# A minibinder against a VanZ-like domain-containing protein

A methionine on a loop lay between the acidic and aromatic parts of a site on the VanZ-like domain-containing protein of Noviherbaspirillum. This protein was the target of a 65-residue minibinder, into which a script introduced replacements, each time starting from the running best. The structures and binding effects described here, however reasonable, were computed and never measured.

Target sequence: MKNRQMLARWLLAAISRSGWASATLFGCYLLASLVFDAYSLYWWLDSVTHFSGGAALSYFLLDLFDSADDVVGPIPHPIRMVLVFSCVSSAAVFWEFYEFLCDYFLGTAMQLGLADTISDLFFGLLGSAAFLALHRWQGAFSRAGKRARPAKG

Starting binder sequence: SAFVELLLALAARARDRLREGAGGNPNGGKPYSHILMDLLIIAYAAAPSPEEREEVVRFFRDFYL

Structure prediction before any mutation:
């Protein structure tokens, strides 16, 4: 069945185009942690990381859904925005589940408590909302610029 | 592969930081615990051969189990 190959190519193309933001964030996370021990120095850095993660994932997902026309047909712009935010929200929840399961079954120290988990979810979703608001704003400027331009033949 | 070797070396650094108790850091376990598991998952997924995948599994077993 060629549908599996089409889906794989679609996903890999999106990763190649827009996965760099998430990869860069992970690299920065590794450096900040393993080289600079920055998370022990700056209490706010974890919240910035989650905010940036929500934004980076939204950047990828929007690119993924914007390129979906050949796979599933065009998706109306408001539905794409809802899909991206909903997918980021789900990813954030599963990420916290991952932390809990590791702590519970493997004795790790990934979760610091309920307040930390709620903060992580809040900032991740805030990062997604901020990215989508900026994207919508940029789209509004682009449309306004086109309407303001003199028509040319 | 060199990429998997790098990931395992970084995982070993995170493991060593956890064993040292992160110098009394109030958040000392969180980033290292998270990074260690993340690196092992990525190394397993990126491993091109059964031998390298088994190396990742041994690292996991030796530290967690």
């Amino acid at each position: 069945m060629k549908n599996r190959q089409m889906l794989a190519r679609w996903l890999l193309a999106a990763i190649s185009r827009s996965g760099w933001a998430s990869a860069t964030l992970f690299g920065c996370y590794l450096l900040a942690s393993l080289v600079f021990d920055a998370y022990s120095l700056y209490w706010w850095l974890d919240s910035v990381t989650h905010f940036s993660g929500g934004a980076a994932l939204s950047y990828f997902l929007l690119d993924l859904f914007d390129s979906a026309d050949d796979v599933v047909g065009p998706i109306p712009h408001p539905i794409r925005m809802v899909l991206v935010f909903s997918c980021v929200s789900s990813a954030a929840v599963f990420w916290e589940f991952y932390e809990f399961l590791c702590d519970y079954f493997l004795g790790t120290a990934m979760q610091l408590g309920l307040a930390d988990t709620i903060s992580d979810l809040f900032f991740g979703l805030l990062g997604s909302a901020a990215f989508l608001a900026l994207h919508r704003w940029q789209g509004a400027f682009s449309r306004a610029g086109k309407r303001a331009r003199p028509a040319k033949g | 592969s060199a990429f998997v070797e790098l990931l395992l070396a970084l995982a070993a650094r995170a493991r060593d930081r956890l064993r040292e108790g992160a110098g009394g850091n109030p958040n000392g376990g969180k980033p290292y615990s998270h990074i260690l598991m993340d690196l092992l998952i990525i190394a397993y997924a990126a491993a091109p051969s059964p031998e390298e995948r088994e190396e990742v599994v041994r690292f996991f077993r030796d530290f967690y189990l």

Binder helix 2 supplied most of the starting interface. Its K30, H34 and M37 gathered around the target's methionine, M110, while its I35, L39 and I42 covered a hydrophobic stretch formed by target F26, Y29, L30 and L34. Binder helix 1 also met target L34, and helix 3 reached target L106 and T108.

## Variant 1: N27R/S33D

Two replacements were made in helix 2, where binder N27 grazed target L112 and binder S33 brushed target T108, A109 and M110. Predicted binding of the target improved after N27R/S33D, and both were carried forward.

Binder R27 rested against target L112. Binder D33 met target T108 and M110 and hydrogen-bonded to the backbone of target A109, although binder H34 lost its hydrogen bond to target W95. Firmer contact with the methionine loop probably helped, but neither replacement could be credited alone.

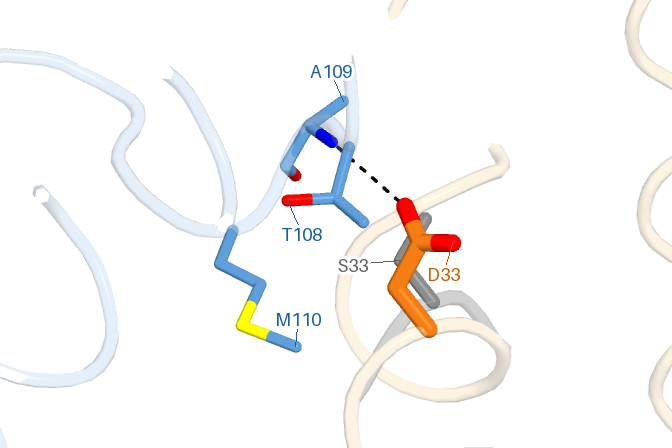
S33D beside target T108, A109 and M110, with the old side chain in gray, the new one in orange and target residues in blue. Throughout, dashed lines are the polar contacts of just the one model drawn; the description keeps to bonds found in a majority of the models.

## Variant 2: G28A

G28A added a methyl group at a helix 2 position that had no lasting contact with the target. The computed consequence for complex formation was no appreciable difference, and the running best kept its glycine.

The alanine touched target S40, and binder K30 came against target M110. These additions apparently counted for little in this sequence.

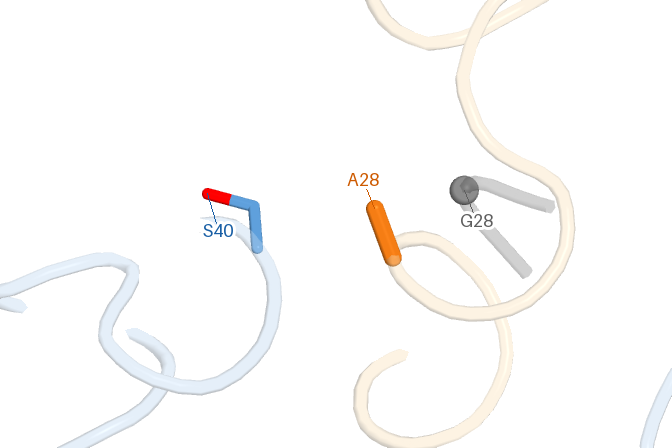
G28A shown with target S40.

## Variant 3: R17L

R17L replaced a helix 1 arginine that hydrogen-bonded to the backbone of target L34. When it was introduced into the running best, predicted binding was weakened, so arginine stayed.

The leucine lay against target L34, but its side chain could not donate a hydrogen bond. Binder Y32 also lost a bond to the backbone of target S33. Hydrophobic contact seemed a poor substitute for polar partners along this stretch of backbone.

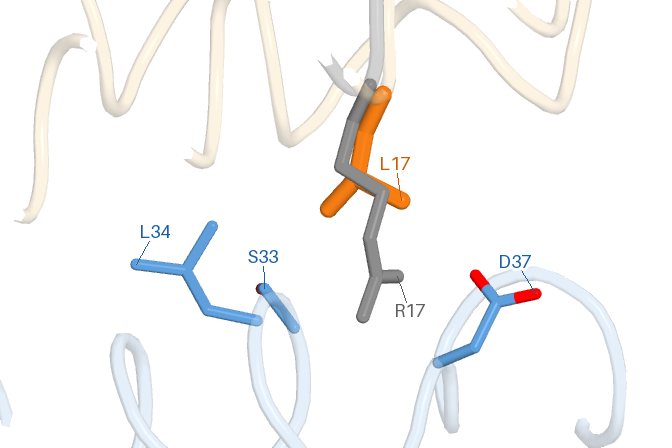
R17L near target S33, L34 and D37.

## Variant 4: P31T

Binder P31, in helix 2, leaned on target Y39 and was replaced by threonine. The sequence containing P31T was predicted to bind the target more tightly and became the running best.

The threonine retained target Y39, reached target Y29 and hydrogen-bonded to target S33. Nearby, binder N25 met target S40, and binder K30 met target M110. The likely advantage was that threonine offered both a methyl group for the aromatic rings and a hydroxyl for the serine.

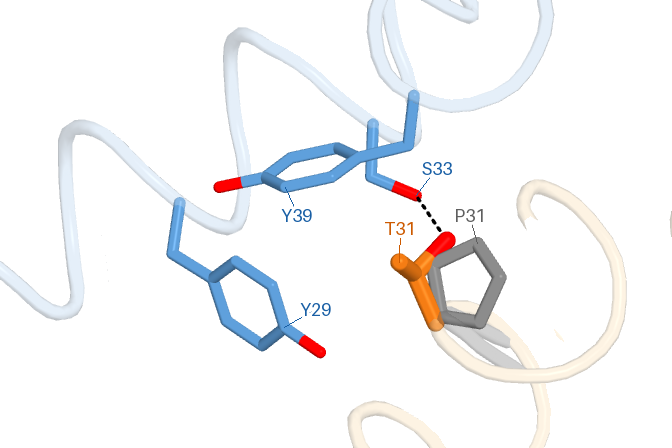
P31T among target Y29, S33 and Y39.

## Variant 5: P26A

P26A removed another helix 2 proline, which only skimmed target L112. Given this replacement, the variant was expected to equal the running best in binding, and it was not adopted.

Alanine was just as marginal against target L112. Farther along the helix, binder M37 traded target M110 for Y98. The proline ring appeared to contribute little directly to recognition.

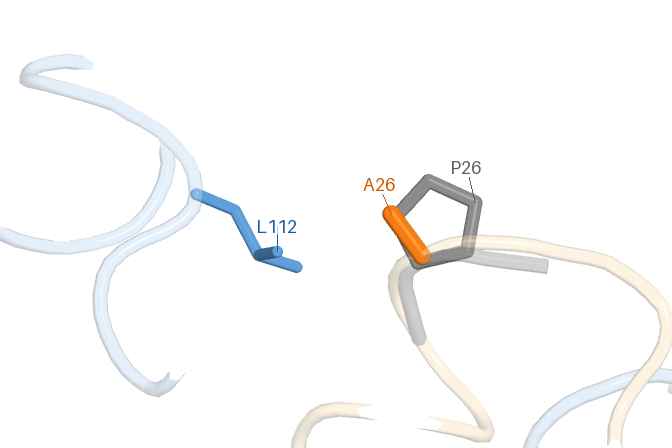
P26A next to target L112.

## Variant 6: R27Q

In the running best, binder R27 of helix 2 now formed salt bridges with target D46 and D116 while touching target L112. After R27Q, modelled binding remained comparable, and arginine was retained.

Glutamine contacted target D46 and L112 and hydrogen-bonded to target D116. A long, neutral hydrogen-bond donor could apparently stand in for the positive charge at this position.

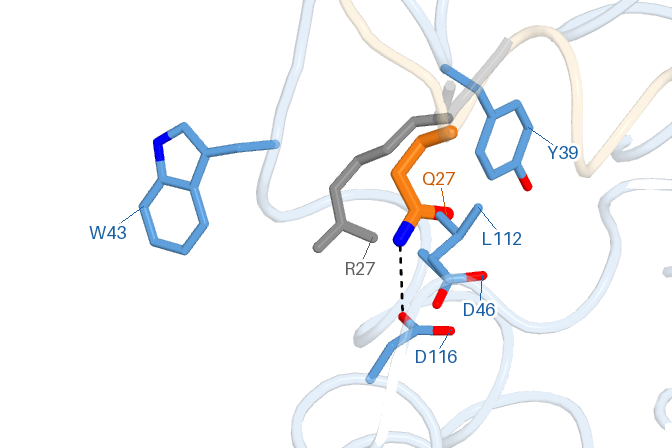
R27Q with target Y39, W43, D46, L112 and D116.

## Variant 7: K30H

K30H altered the helix 2 lysine that paired with target D46, D116 and D120 and lay along target M110 and L112. With histidine introduced into the running best, predicted binding was weakened, and the replacement was dropped.

Histidine preserved the contacts with target M110 and L112 but none of the salt bridges. Being shorter and mostly uncharged at neutral pH, it was probably unable to satisfy the clustered carboxylates.

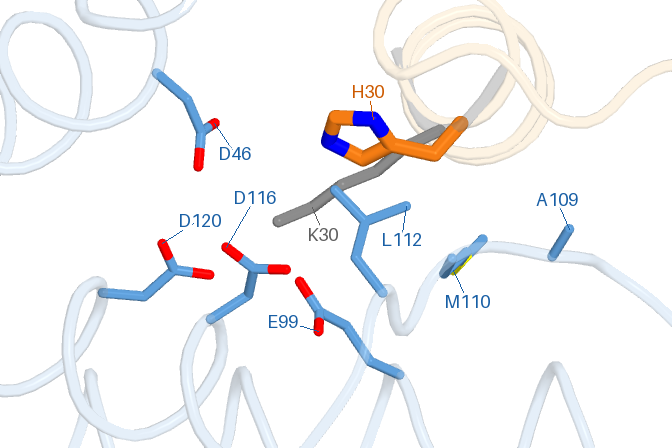
K30H amid target D46, E99, A109, M110, L112, D116 and D120.

## Variant 8: K30P

The same lysine, with its salt bridges to the target's aspartates, was next replaced by proline. The sequence containing K30P was predicted to bind far more loosely, so lysine remained.

Proline touched target Y29 and Y39 in place of all the lysine's partners, and binder R27 lost its own salt bridges and its contact with target L112. The larger penalty plausibly reflected this wider loss of charged and hydrophobic contacts. Proline, which lacks a backbone NH, may also have disturbed the helix.

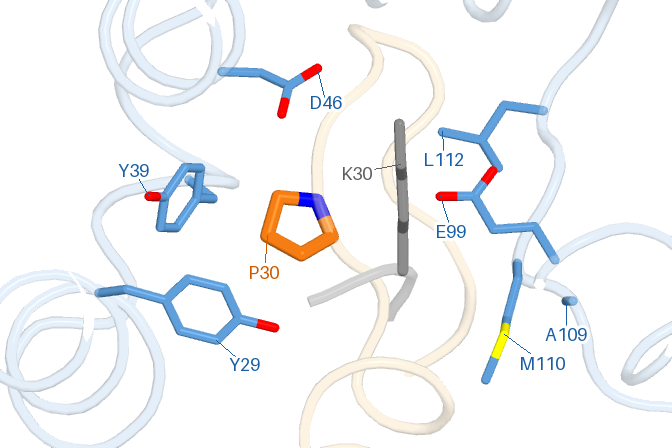
K30P with target Y29, Y39, D46, E99, A109, M110 and L112.

## Variant 9: D33L

D33L put a hydrophobic side chain in helix 2 where aspartate had touched target T108 and M110 and bonded to the backbone of target A109. Given D33L, the variant was expected to fall short of the running best in binding, and it was set aside.

Leucine contacted the same loop residues without the hydrogen bond, and binder K30 exchanged target D46 for E99 as a partner. Covering the loop's backbone with a wholly nonpolar group may have been unfavorable.

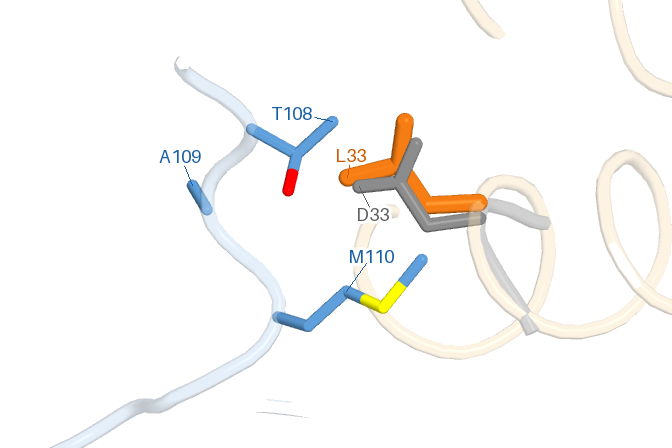
D33L against target T108, A109 and M110.

## Variant 10: Y32E

Binder Y32, in helix 2, lay against target S33 and L34 and hydrogen-bonded to target D37 and the backbone of target S33. After Y32E, predicted binding deteriorated, and tyrosine was kept.

Glutamate lost those contacts and placed a negative charge close to target D37. Binder R17 gained a salt bridge to that aspartate but gave up its bond to the backbone of target L34. Repulsion probably compounded the loss of the tyrosine's interactions.

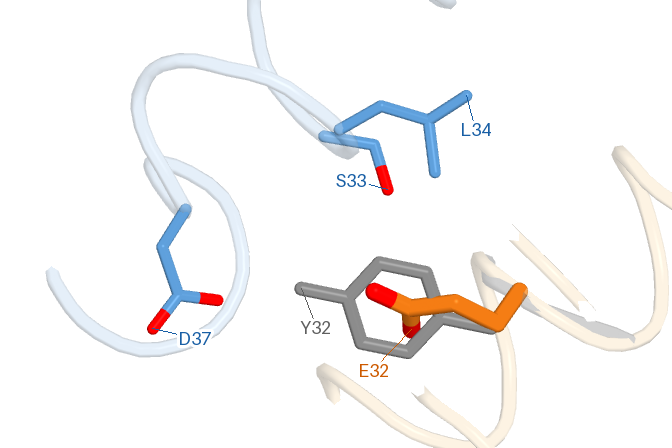
Y32E beside target S33, L34 and D37.

## Variant 11: Y64H

Y64H placed a smaller ring in helix 3, where tyrosine rested on target L106 and T108. The predicted effect on complex formation was negligible, and the running best stood.

Histidine held on to target L106 but no longer reached T108, while binder H34, D38 and I41 gained contact with target Y98. Either the lost contact mattered little or the adjustments elsewhere offset it.

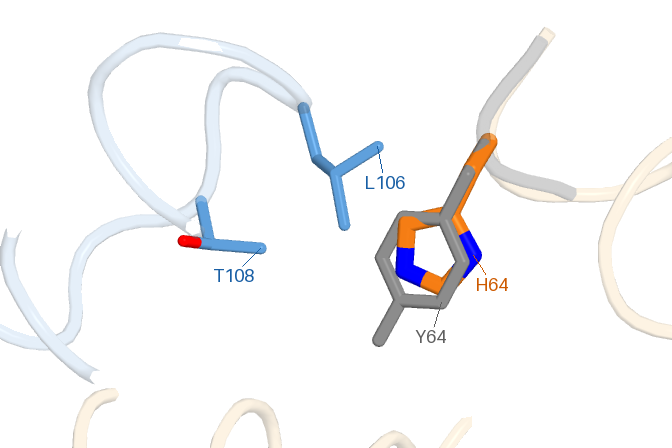
Y64H near target L106 and T108.

## Variant 12: D33N/L65F

This pair changed binder D33, which bonded to the backbone of target A109, and the binder's terminal L65, which scarcely reached target L106. When D33N/L65F was introduced, computed binding was left essentially unchanged, and neither replacement was kept.

Asparagine preserved contact with target T108 and M110 without the backbone bond, and phenylalanine settled against target L106. The charge and bond at binder position 33 may have been dispensable, although the phenylalanine could have masked a loss.

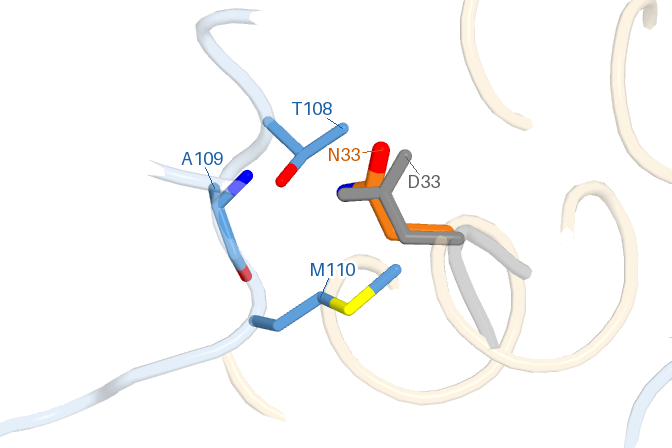
D33N with target T108, A109 and M110.

## Variant 13: D33Q

Binder D33, set against target T108, A109 and M110, was then replaced by glutamine alone. The sequence containing D33Q was predicted to bind about as tightly as before, and aspartate stayed.

Glutamine touched the same residues and maintained the hydrogen bond to the backbone of target A109. Together with the leucine and asparagine variants, this suggested that polarity mattered more here than negative charge.

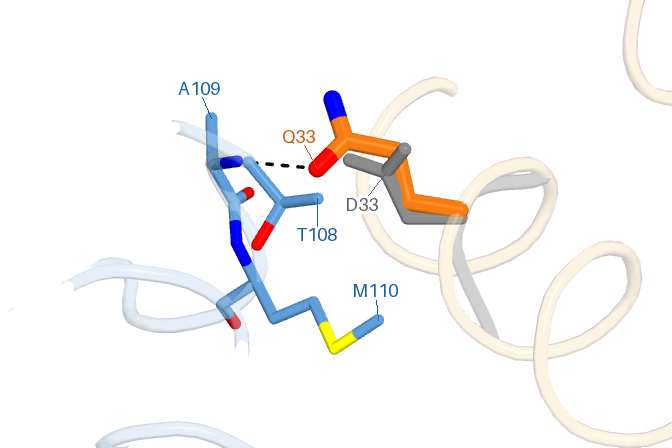
D33Q alongside target T108, A109 and M110.

## Variant 14: G28A

G28A was tried again, with the helix 2 glycine now lightly brushing target D37, Y39 and S40. Given this replacement, the variant was expected to surpass the running best in binding, and it was carried forward.

Alanine again rested on target S40, and binder R17 gained a salt bridge with target D37. Only P31T distinguished this sequence from variant 2, where the same replacement had made no predicted difference. The threonine may have positioned the segment so that alanine's added contact, or its preference for a helix, became useful.

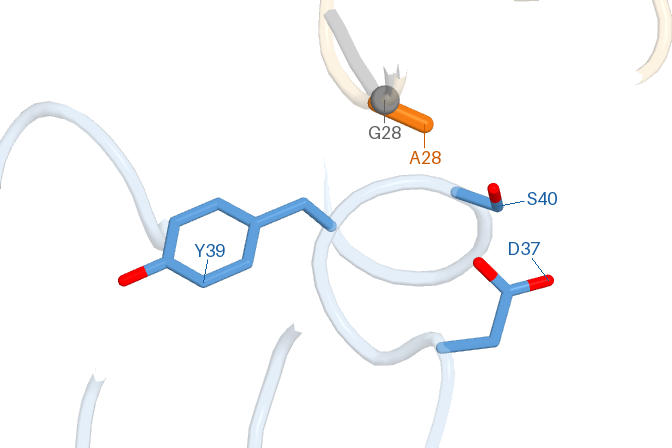
G28A near target D37, Y39 and S40.

## Variant 15: A14Y

A14Y enlarged a helix 1 residue that made only glancing contact with target L34. Predicted binding afterward remained comparable, and the running best kept alanine.

Tyrosine covered target L34 and hydrogen-bonded to the backbone of target S33. However, binder R13 and R17 both lost their bonds to the backbone of target L34. The large ring seemed to trade existing interactions for new ones of similar worth.

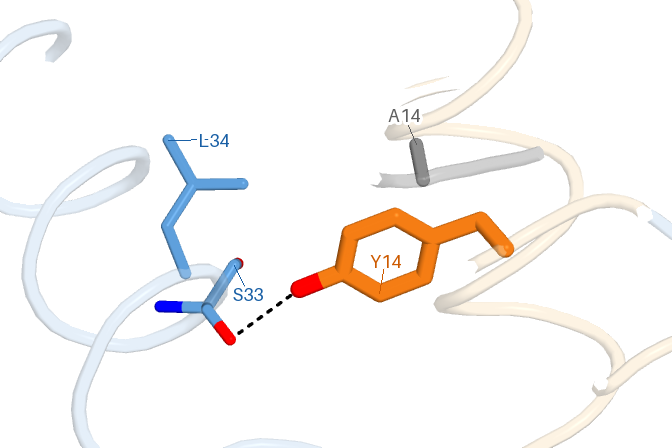
A14Y beside target S33 and L34.

## Variant 16: Y32S

Y32S shortened the helix 2 residue that leaned on target L34 and hydrogen-bonded to target D37. The modelled consequence for complex formation was a loss, and the replacement was discarded.

Serine merely grazed target S33, and binder R17 lost its bond to the backbone of target L34. Since serine brought no charge, the result suggested that the tyrosine itself was valuable, its ring supplying both contact surface and the reach to bring a hydroxyl to target D37.

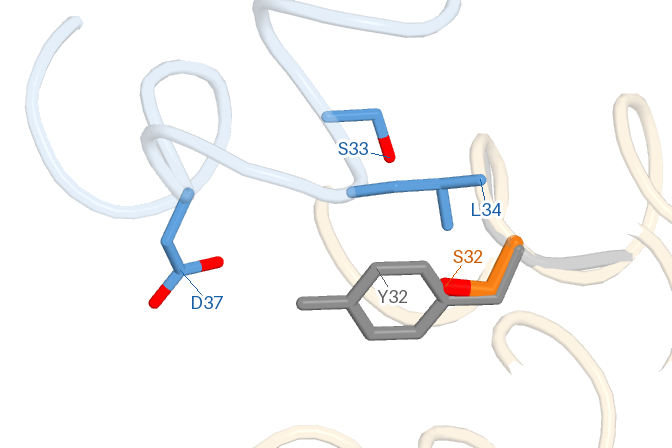
Y32S with target S33, L34 and D37.

## Variant 17: N25S

Binder N25 sat in the loop before helix 2 and touched target S40. When N25S was introduced into the running best, predicted binding was essentially unchanged, so asparagine was retained.

Serine made the same contact, and binder R27 returned to target L112. Either small polar side chain appeared adequate at this loop position.

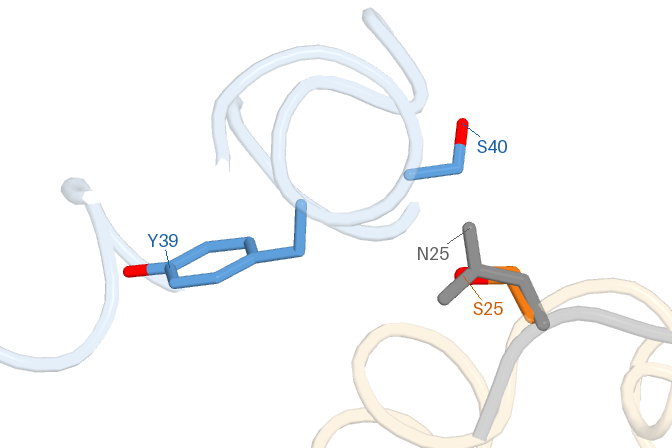
N25S next to target Y39 and S40.

## Variant 18: Y32N/D38F

Both replacements fell in helix 2, where binder Y32 engaged target L34 and D37, and binder D38 lay against target F26. The sequence containing Y32N/D38F was predicted to bind more loosely and was not taken forward.

Asparagine hardly reached target S33 and L34, whereas phenylalanine nestled among target F26, Y29 and W95. Binder T31 also lost its hydrogen bond to target S33. Removal of the tyrosine was a plausible cause, in keeping with the other replacements there, but the effect of D38F alone remained unknown.

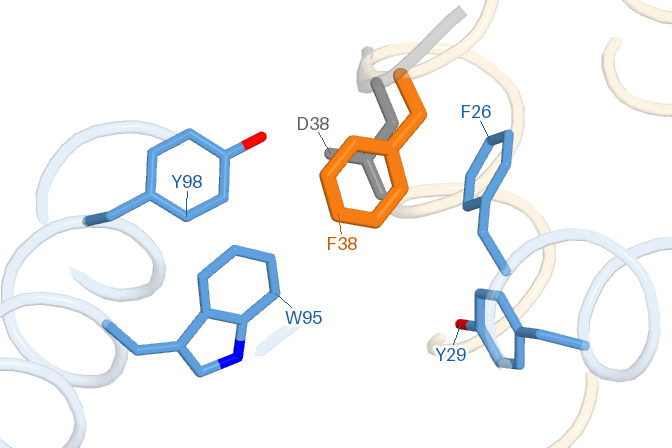
D38F among target F26, Y29, W95 and Y98.

## The final design

The overall best was variant 14, which carried N27R/G28A/P31T/S33D, all in a short stretch of helix 2. Its predicted binding was far better than that of the starting design, and its interface was modelled with confidence.

Final binder sequence: SAFVELLLALAARARDRLREGAGGNPRAGKTYDHILMDLLIIAYAAAPSPEEREEVVRFFRDFYL

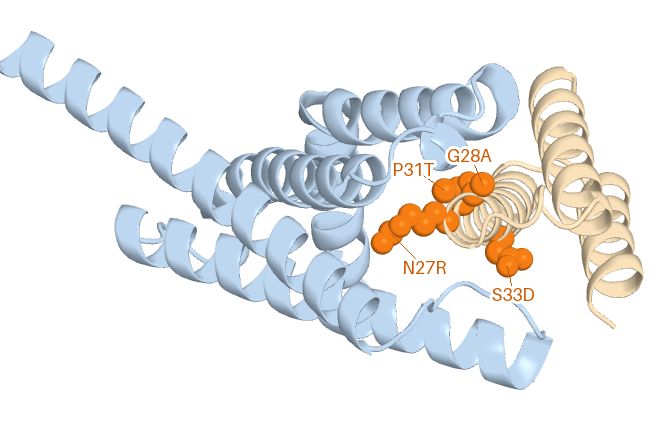
The whole final complex, with the target in pale blue, the binder in pale orange and the side chains that differ from the start as orange spheres.

## What the target wanted from a binder

The predictions favored lysine at binder position 30, reaching past target M110 to target D46, D116 and D120, and tyrosine at position 32, spanning target L34 and D37. Around these they favored arginine at 17 for the target's backbone, threonine at 31 and, alongside that threonine, alanine at 28. Binder positions 27 and 33 suited polar side chains, with glutamine serving about as well as the charged residue at each.

Binder H34, I35, M37, L39, I42 and F60 covered much of the remaining site but were never varied, so their preferences went untested. Positions 14, 25, 26 and 64 tolerated the replacements tried. The predictions argued against leucine at 17 or 33, a small or acidic residue at 32, and histidine or, above all, proline at 30.